# Fitting a helical minibinder to a Nitrosocosmicus DUF35 protein

An arginine stands beside a patch of isoleucines on the target's β-strands, placing a positive charge at the edge of a hydrophobic surface. The target is a DUF35 domain-containing protein from Nitrosocosmicus, and a 63-residue minibinder meets it with two helices.

Target sequence: MSLFDLILQNASYGKLVTSFCVNCNKYMWPPNYICNCCNSKTSLRKIKRVGILLEKTQSNILGREGTFGIGEFGGIRLIGTIKEDVRIGEVIRIHEIGIKNGRLDIKFTILSS

Starting binder sequence: MEEEEELAKLFEEELEKAKEMLRSFRRKRRKTGESSEGSRRMIRILQEMIDQFQQFFKSLKQQ

Folding the sequences together gives this model.
């Protein structure tokens, strides 16, 4: 089973895994079998699900209008939907991960409490 | 062969999302004339993400 199959399979179960370099202590997205900094072999690891909202914008992506954000989770940047009232710099969590129509579908929510 | 196509398709969609966000943001900036540090940062972040995806596709083609 390839790295690609494992990523897609985990995403269908609501989990996102990617390449992680133990030597550099970093995630890579897009994934790679070899670390781009030290050339060590990478391993698969679940991404961090708590991060920071870096930016957001109103956009129309593939005919769906809404608020899309860029979140940073353990050093990687992901695009997902987010509520319009969540502010840049707030702590967010990945609420939902899935595959829709061959597309990665990620939803963020504010981490409140 | 089919596995590589599926991963390429997944990241093509991620690339398109980043491009659409950049286009949408530039349209707003053009309409308002805004040139703040926050606007430049948004463009930089999106361009960096686009560059990373494009480099990934280049590495796939060189096989």
């Amino acid at each position: 089973m390839s790295l690609f199959d494992l990523i897609l399979q985990n995403a269908s179960y609501g989990k996102l895994v990617t390449s992680f370099c133990v030597n550099c202590n970093k995630y890579m997205w897009p994934p790679n079998y070899i670390c781009n900094c030290c050339n060590s072999k990478t391993s698969l690891r679940k991404i961090k699900r708590v991060g920071i909202l870096l930016e957001k914008t109103q956009s129309n992506i593939l005919g769906r209008e809404g608020t899309f954000g860029i979140g940073e989770f353990g050093g990687i940047r992901l695009i997902g939907t987010i509520k319009e009232d969540v502010r840049i710099g707030e702590v967010i969590r990945i609420h939902e991960i899935g595959i829709k129509n061959g597309r990665l579908d990620i939803k963020f929510t504010i981490l409140s409490s | 062969m089919e596995e590589e196509e599926e991963l390429a398709k997944l990241f093509e969609e991620e690339l398109e999302k980043a491009k659409e966000m950049l286009r949408s943001f530039r349209r707003k900036r053009r309409k308002t004339g805004e040139s703040s540090e926050g606007s430049r940062r948004m463009i930089r972040i999106l361009q960096e993400m686009i560059d990373q995806f494009q480099q990934f596709f280049k590495s796939l083609k060189q096989q």

That arginine is R77, and the patch includes I70 and I79. Binder M21 on helix 1 and L46 and M49 on helix 2 cover this area, while other side chains reach target F4, P30 and R103. All structures and binding effects here are computed predictions, with no experimental measurements behind them. Mutations always refer to the binder, and each mutant is built on and compared with the current lead, the best design so far.

## E14R/L46F

E14R/L46F underperforms the starting design by a wide margin in silico. Binder E14, on helix 1, originally rests against target L104, and L46 against target I70. The mutant cannot be placed reliably, so the charge reversal, the bulkier ring or both could be responsible.

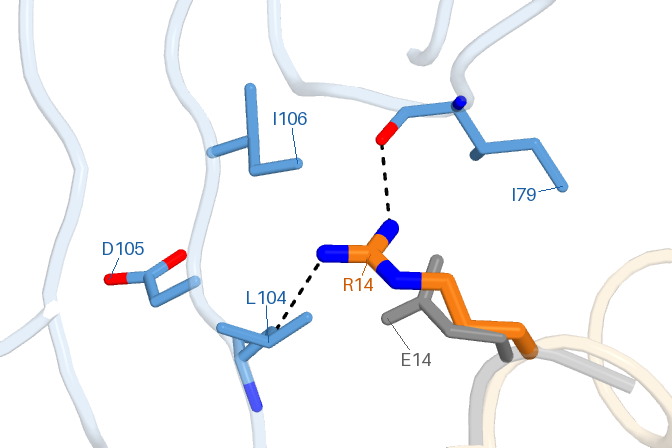
E14R near target I79, L104, D105 and I106, with the old side chain gray, the new one orange and target residues blue. Dashes in these pictures mark polar contacts in a single prediction; only those that persist from model to model count as bonds in the text.

## L7V/K17W

In silico, L7V/K17W underperforms the current lead. On helix 1, valine keeps leucine's contact with target F4. Tryptophan retains target I61 and I79 and adds R64 and F68, but gives up lysine's hydrogen bond to the target L104 backbone. The added packing may not repay losses elsewhere, including binder F11's contact with target P30, though neither mutation is tested alone.

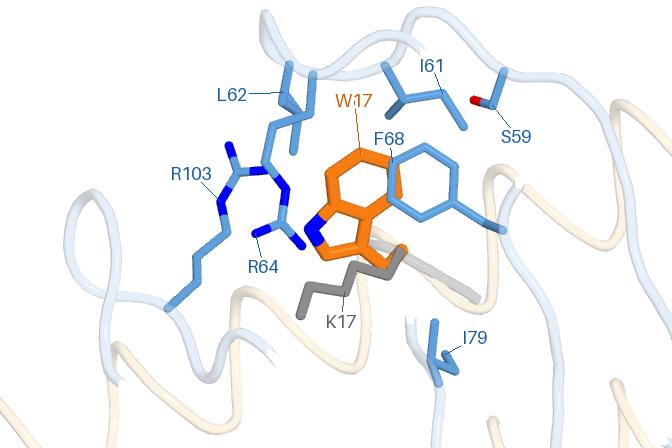
K17W among target I61, R64, F68 and I79.

## E3A/E4R

E3A/E4R outperforms the starting design in silico and becomes the current lead. At the start of helix 1, E3 only grazes the target and E4 has no stable partner. Now A3 lies against target F4 and D5, and R4 against target F4. Binder L7 gains target L8, L60 gains target F4, and E6 no longer sits close to target D5. Less negative charge near that aspartate plausibly lets the helix settle, but the credit cannot be divided.

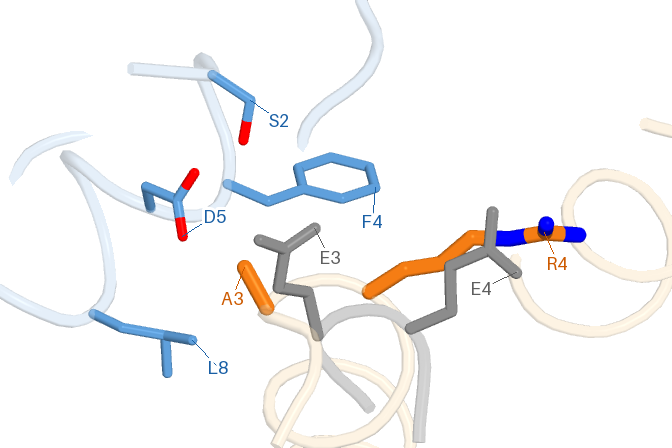
E3A/E4R beside target S2, F4, D5 and L8.

## L10R/L46F

This pair, L10R/L46F, falls far short of the current lead in silico. Binder L10, on helix 1, normally touches target R103 and L104, and an arginine there might repel R103. No dependable bound structure emerges to check this. L46F has now appeared in two heavy losses, which casts suspicion on it without isolating it.

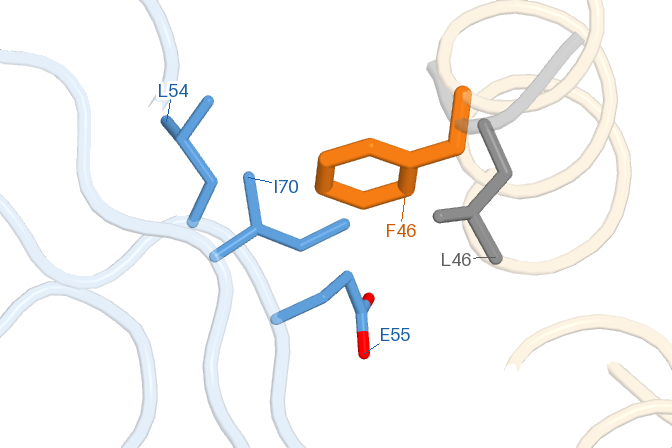
L46F laid onto the earlier design's pose, near target L54, E55 and I70.

## L46E

Alone, L46E underperforms severely in silico. Leucine's contact with target I70 gives way to an uncertain binding arrangement. Burying a carboxylate against isoleucine is costly, so this position probably needs a nonpolar side chain, perhaps of leucine's size given the phenylalanine mutants.

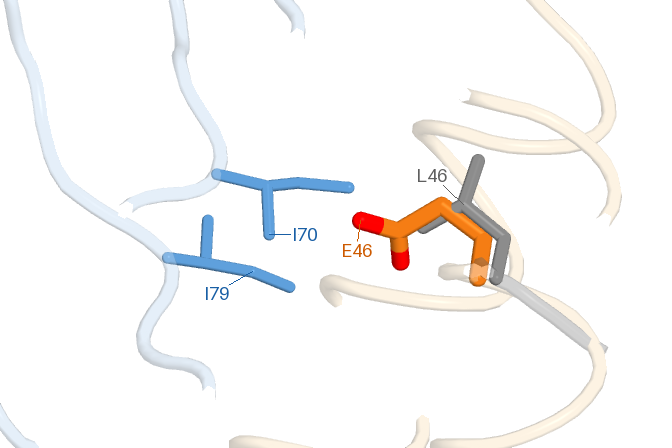
L46E superimposed on the earlier design's pose, beside target I70 and I79.

## A3R

With A3R, the binder strongly underperforms the current lead in silico. Alanine fits against target F4 and D5, whereas the arginine mutant has no trustworthy placement, despite the prospect of pairing with D5. Since glutamate also makes little contact here, small size may matter more than charge.

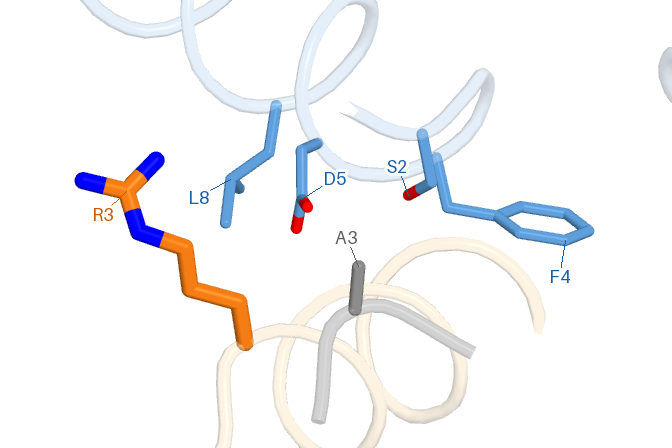
A3R near target S2, F4, D5 and L8.

## E20L/M49W

E20L/M49W underperforms badly in silico. On helix 1, E20 touches target I61 and hydrogen-bonds to the L62 backbone, while binder M49 nestles among target I70, R77 and I79. Leucine's side chain cannot hydrogen-bond, and rigid tryptophan may not fit where flexible methionine does. Both explanations are tentative because the mutant's position is unresolved.

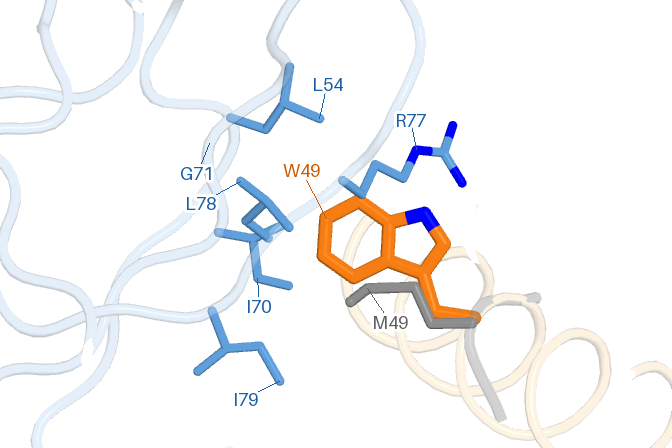
M49W laid onto the earlier design's pose, among target L54, I70, R77 and I79.

## E14D/E20R

The current lead far outperforms E14D/E20R in silico. Aspartate shortens the side chain that reaches target L104, and arginine reverses the charge beside target I61 and L62. Either could unseat helix 1, but there is no reliable complex to distinguish them.

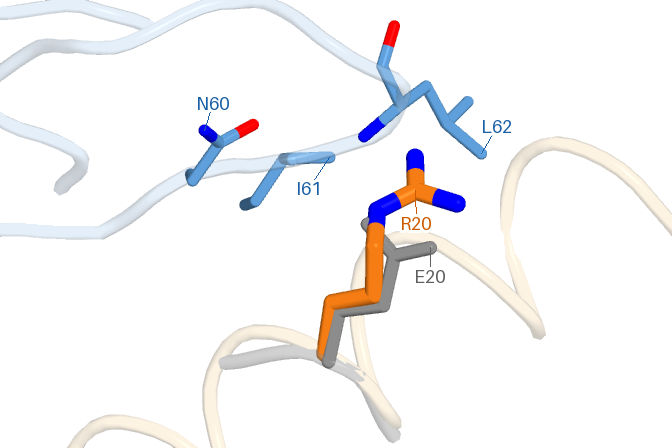
E20R superimposed on the earlier design's pose, near target N60, I61 and L62.

## Q52E

Q52E outperforms the current lead in silico and is carried forward with E3A/E4R. On helix 2, glutamine merely brushes target W29 and P30. Glutamate instead forms a salt bridge with target R77, which already pairs with binder E48. The side chain hardly changes size, so complementary charge is the likely benefit.

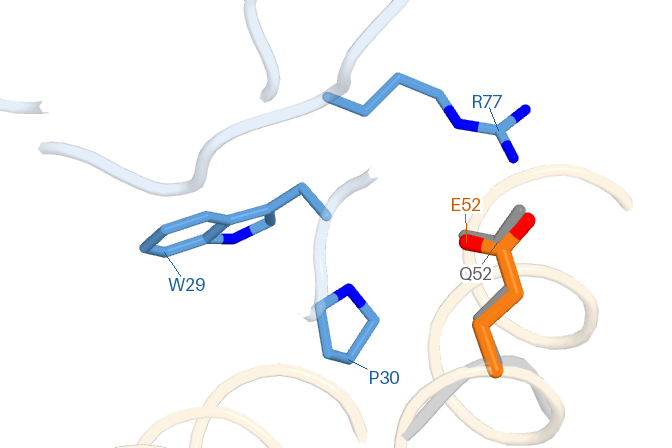
Q52E with target W29, P30 and R77.

## E20S

E20S roughly matches the current lead in silico and is not kept. Serine preserves glutamate's packing against target I61 and L62 and its hydrogen bond to the L62 backbone, adding another to the N60 backbone. Alongside the leucine and arginine mutants, this suggests that suitable hydrogen bonding matters here more than negative charge.

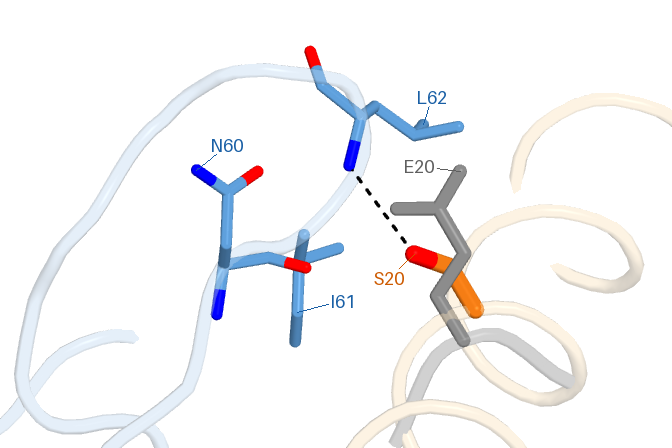
E20S alongside target N60, I61 and L62.

## L60Q

In silico, L60Q underperforms the current lead. Near the end of helix 2, leucine leans on target F4, while glutamine finds no lasting partner. New contacts elsewhere, such as binder F53 with target W29, apparently do not compensate for removing nonpolar cover from the F4 ring.

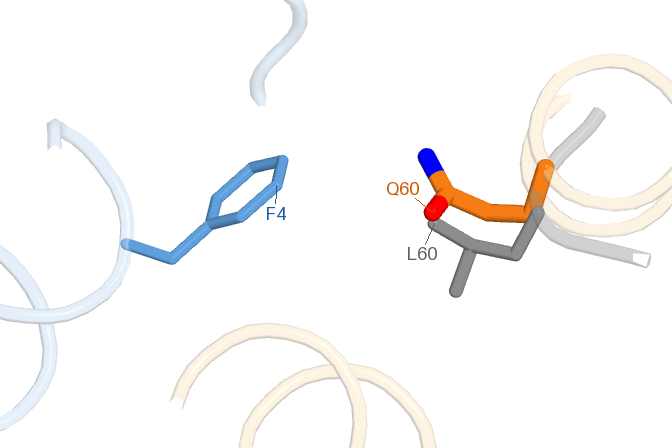
L60Q next to target F4.

## F11M/E13F

Together, F11M/E13F outperform the current lead in silico, and both mutations are retained. On helix 1, methionine keeps target W29 and P30 but lets go of P31. Phenylalanine at position 13 loses glutamate's salt bridge to target R103, still lies against that residue, and also reaches target L62. Broader nonpolar contact may outweigh the ion pair, although either mutation could drive the gain.

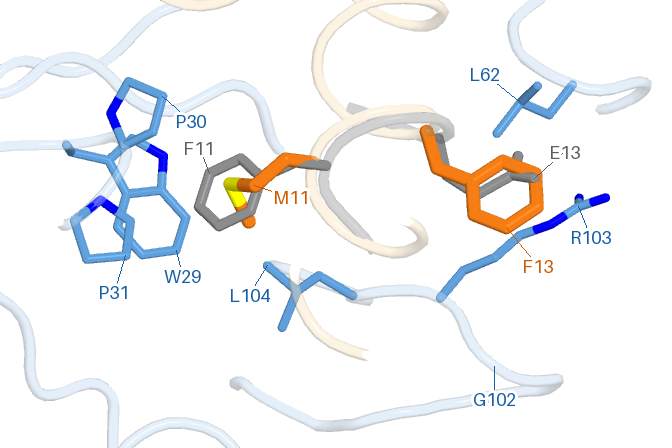
F11M/E13F with target W29, P30, P31, L62 and R103.

## S24L/R41H

S24L/R41H comes out about level in silico, so the current lead stays. On helix 1, leucine still touches target S59 but loses serine's hydrogen bond to the Q58 backbone. On helix 2, histidine loses arginine's salt bridge to target E55 and hydrogen bond to the L54 backbone. New packing, by binder F25 on target E55 and binder M42 on target L54, may offset these losses.

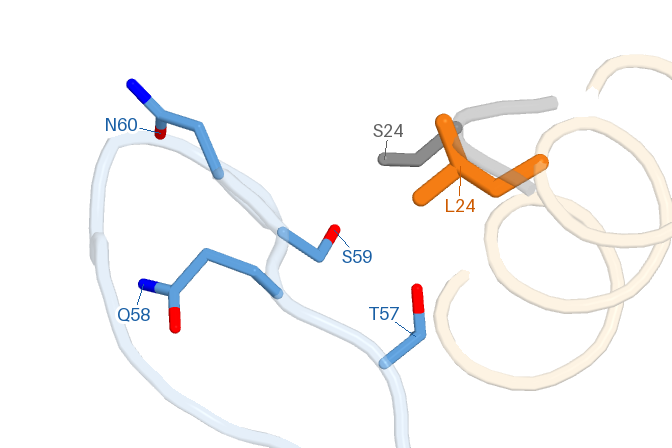
S24L beside target T57, Q58, S59 and N60.

## F13M

F13M performs on a par with the current lead in silico, and F13 remains. Methionine keeps target R103 but not L62, which binder K17 now touches instead. An aromatic ring therefore seems optional at this position.

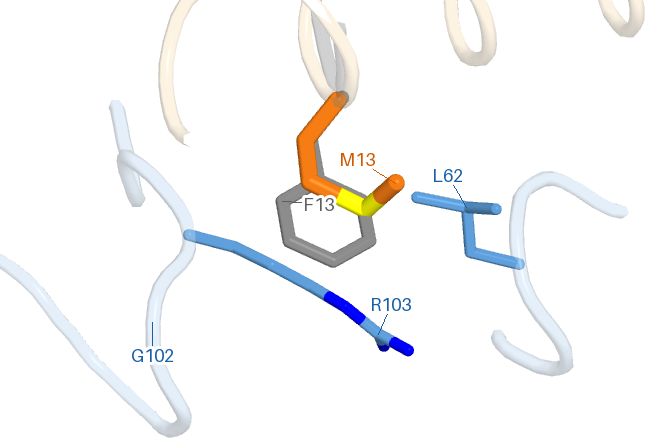
F13M near target L62, G102 and R103.

## R41K

R41K makes little difference in silico and is not adopted. Lysine only skims target L54 and E55, losing arginine's polar bonds, which again appear dispensable. The bridge from binder E52 to target R77 also disappears as binder I45 gains contact with R77. The contacts do not explain why that loss costs so little.

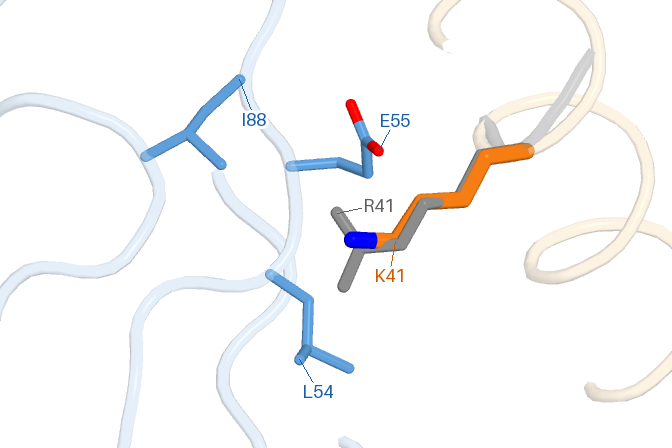
R41K with target L54, E55 and I88.

## E14A/E48R

E14A/E48R underperforms the current lead heavily in silico. Alanine loses glutamate's contact with target L104 and scarcely reaches I79. On helix 2, the salt bridge to target R77 is replaced by neighboring positive charges. Repulsion is a plausible cause, but every mutant altering binder E14 fares poorly, always with a second mutation, so the blame remains open.

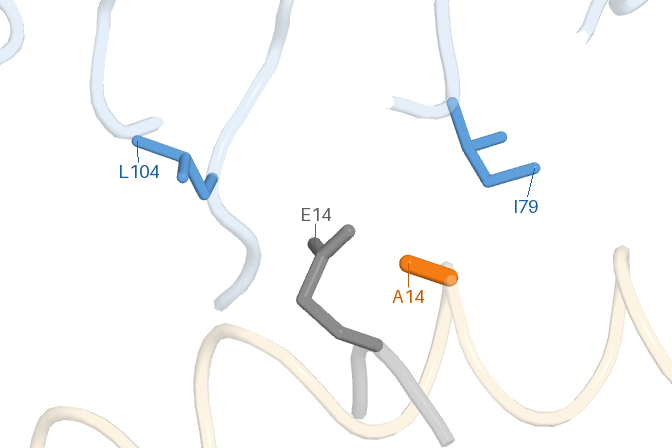
E14A near target I79 and L104.

## The resulting design

The best design overall is E3A/E4R/F11M/E13F/Q52E. It far outperforms the starting binder in silico, and its interface is predicted with confidence.

Final binder sequence: MEAREELAKLMEFELEKAKEMLRSFRRKRRKTGESSEGSRRMIRILQEMIDEFQQFFKSLKQQ

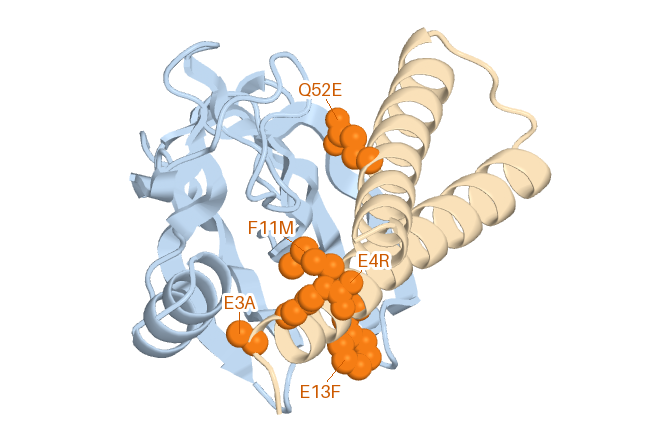
The whole final complex, with the target pale blue, the binder pale orange and side chains that differ from the start as orange spheres.

## What this target wants from a binder

The predictions favor a nonpolar center, with binder M21, I45, L46 and M49 covering the patch around target I70, bordered by acidic residues at positions 48 and 52 facing target R77. Around target F4, they favor a small residue at binder position 3, found alongside R4, and leucine at 60. Binder M11, F53 and F56 cover target P30, while phenylalanine or methionine at 13 suits target R103.

Glutamate or serine at binder position 20 can bond to the target L62 backbone, and positions 24 and 41 appear more forgiving. Keeping binder E14 and K17 near target L104 is prudent, though that evidence comes only from paired mutations. The predictions disfavor glutamate at binder position 46, arginine at 3 and glutamine at 60, and, less certainly, large aromatics at 46 or 49 and positive charge opposite target R77.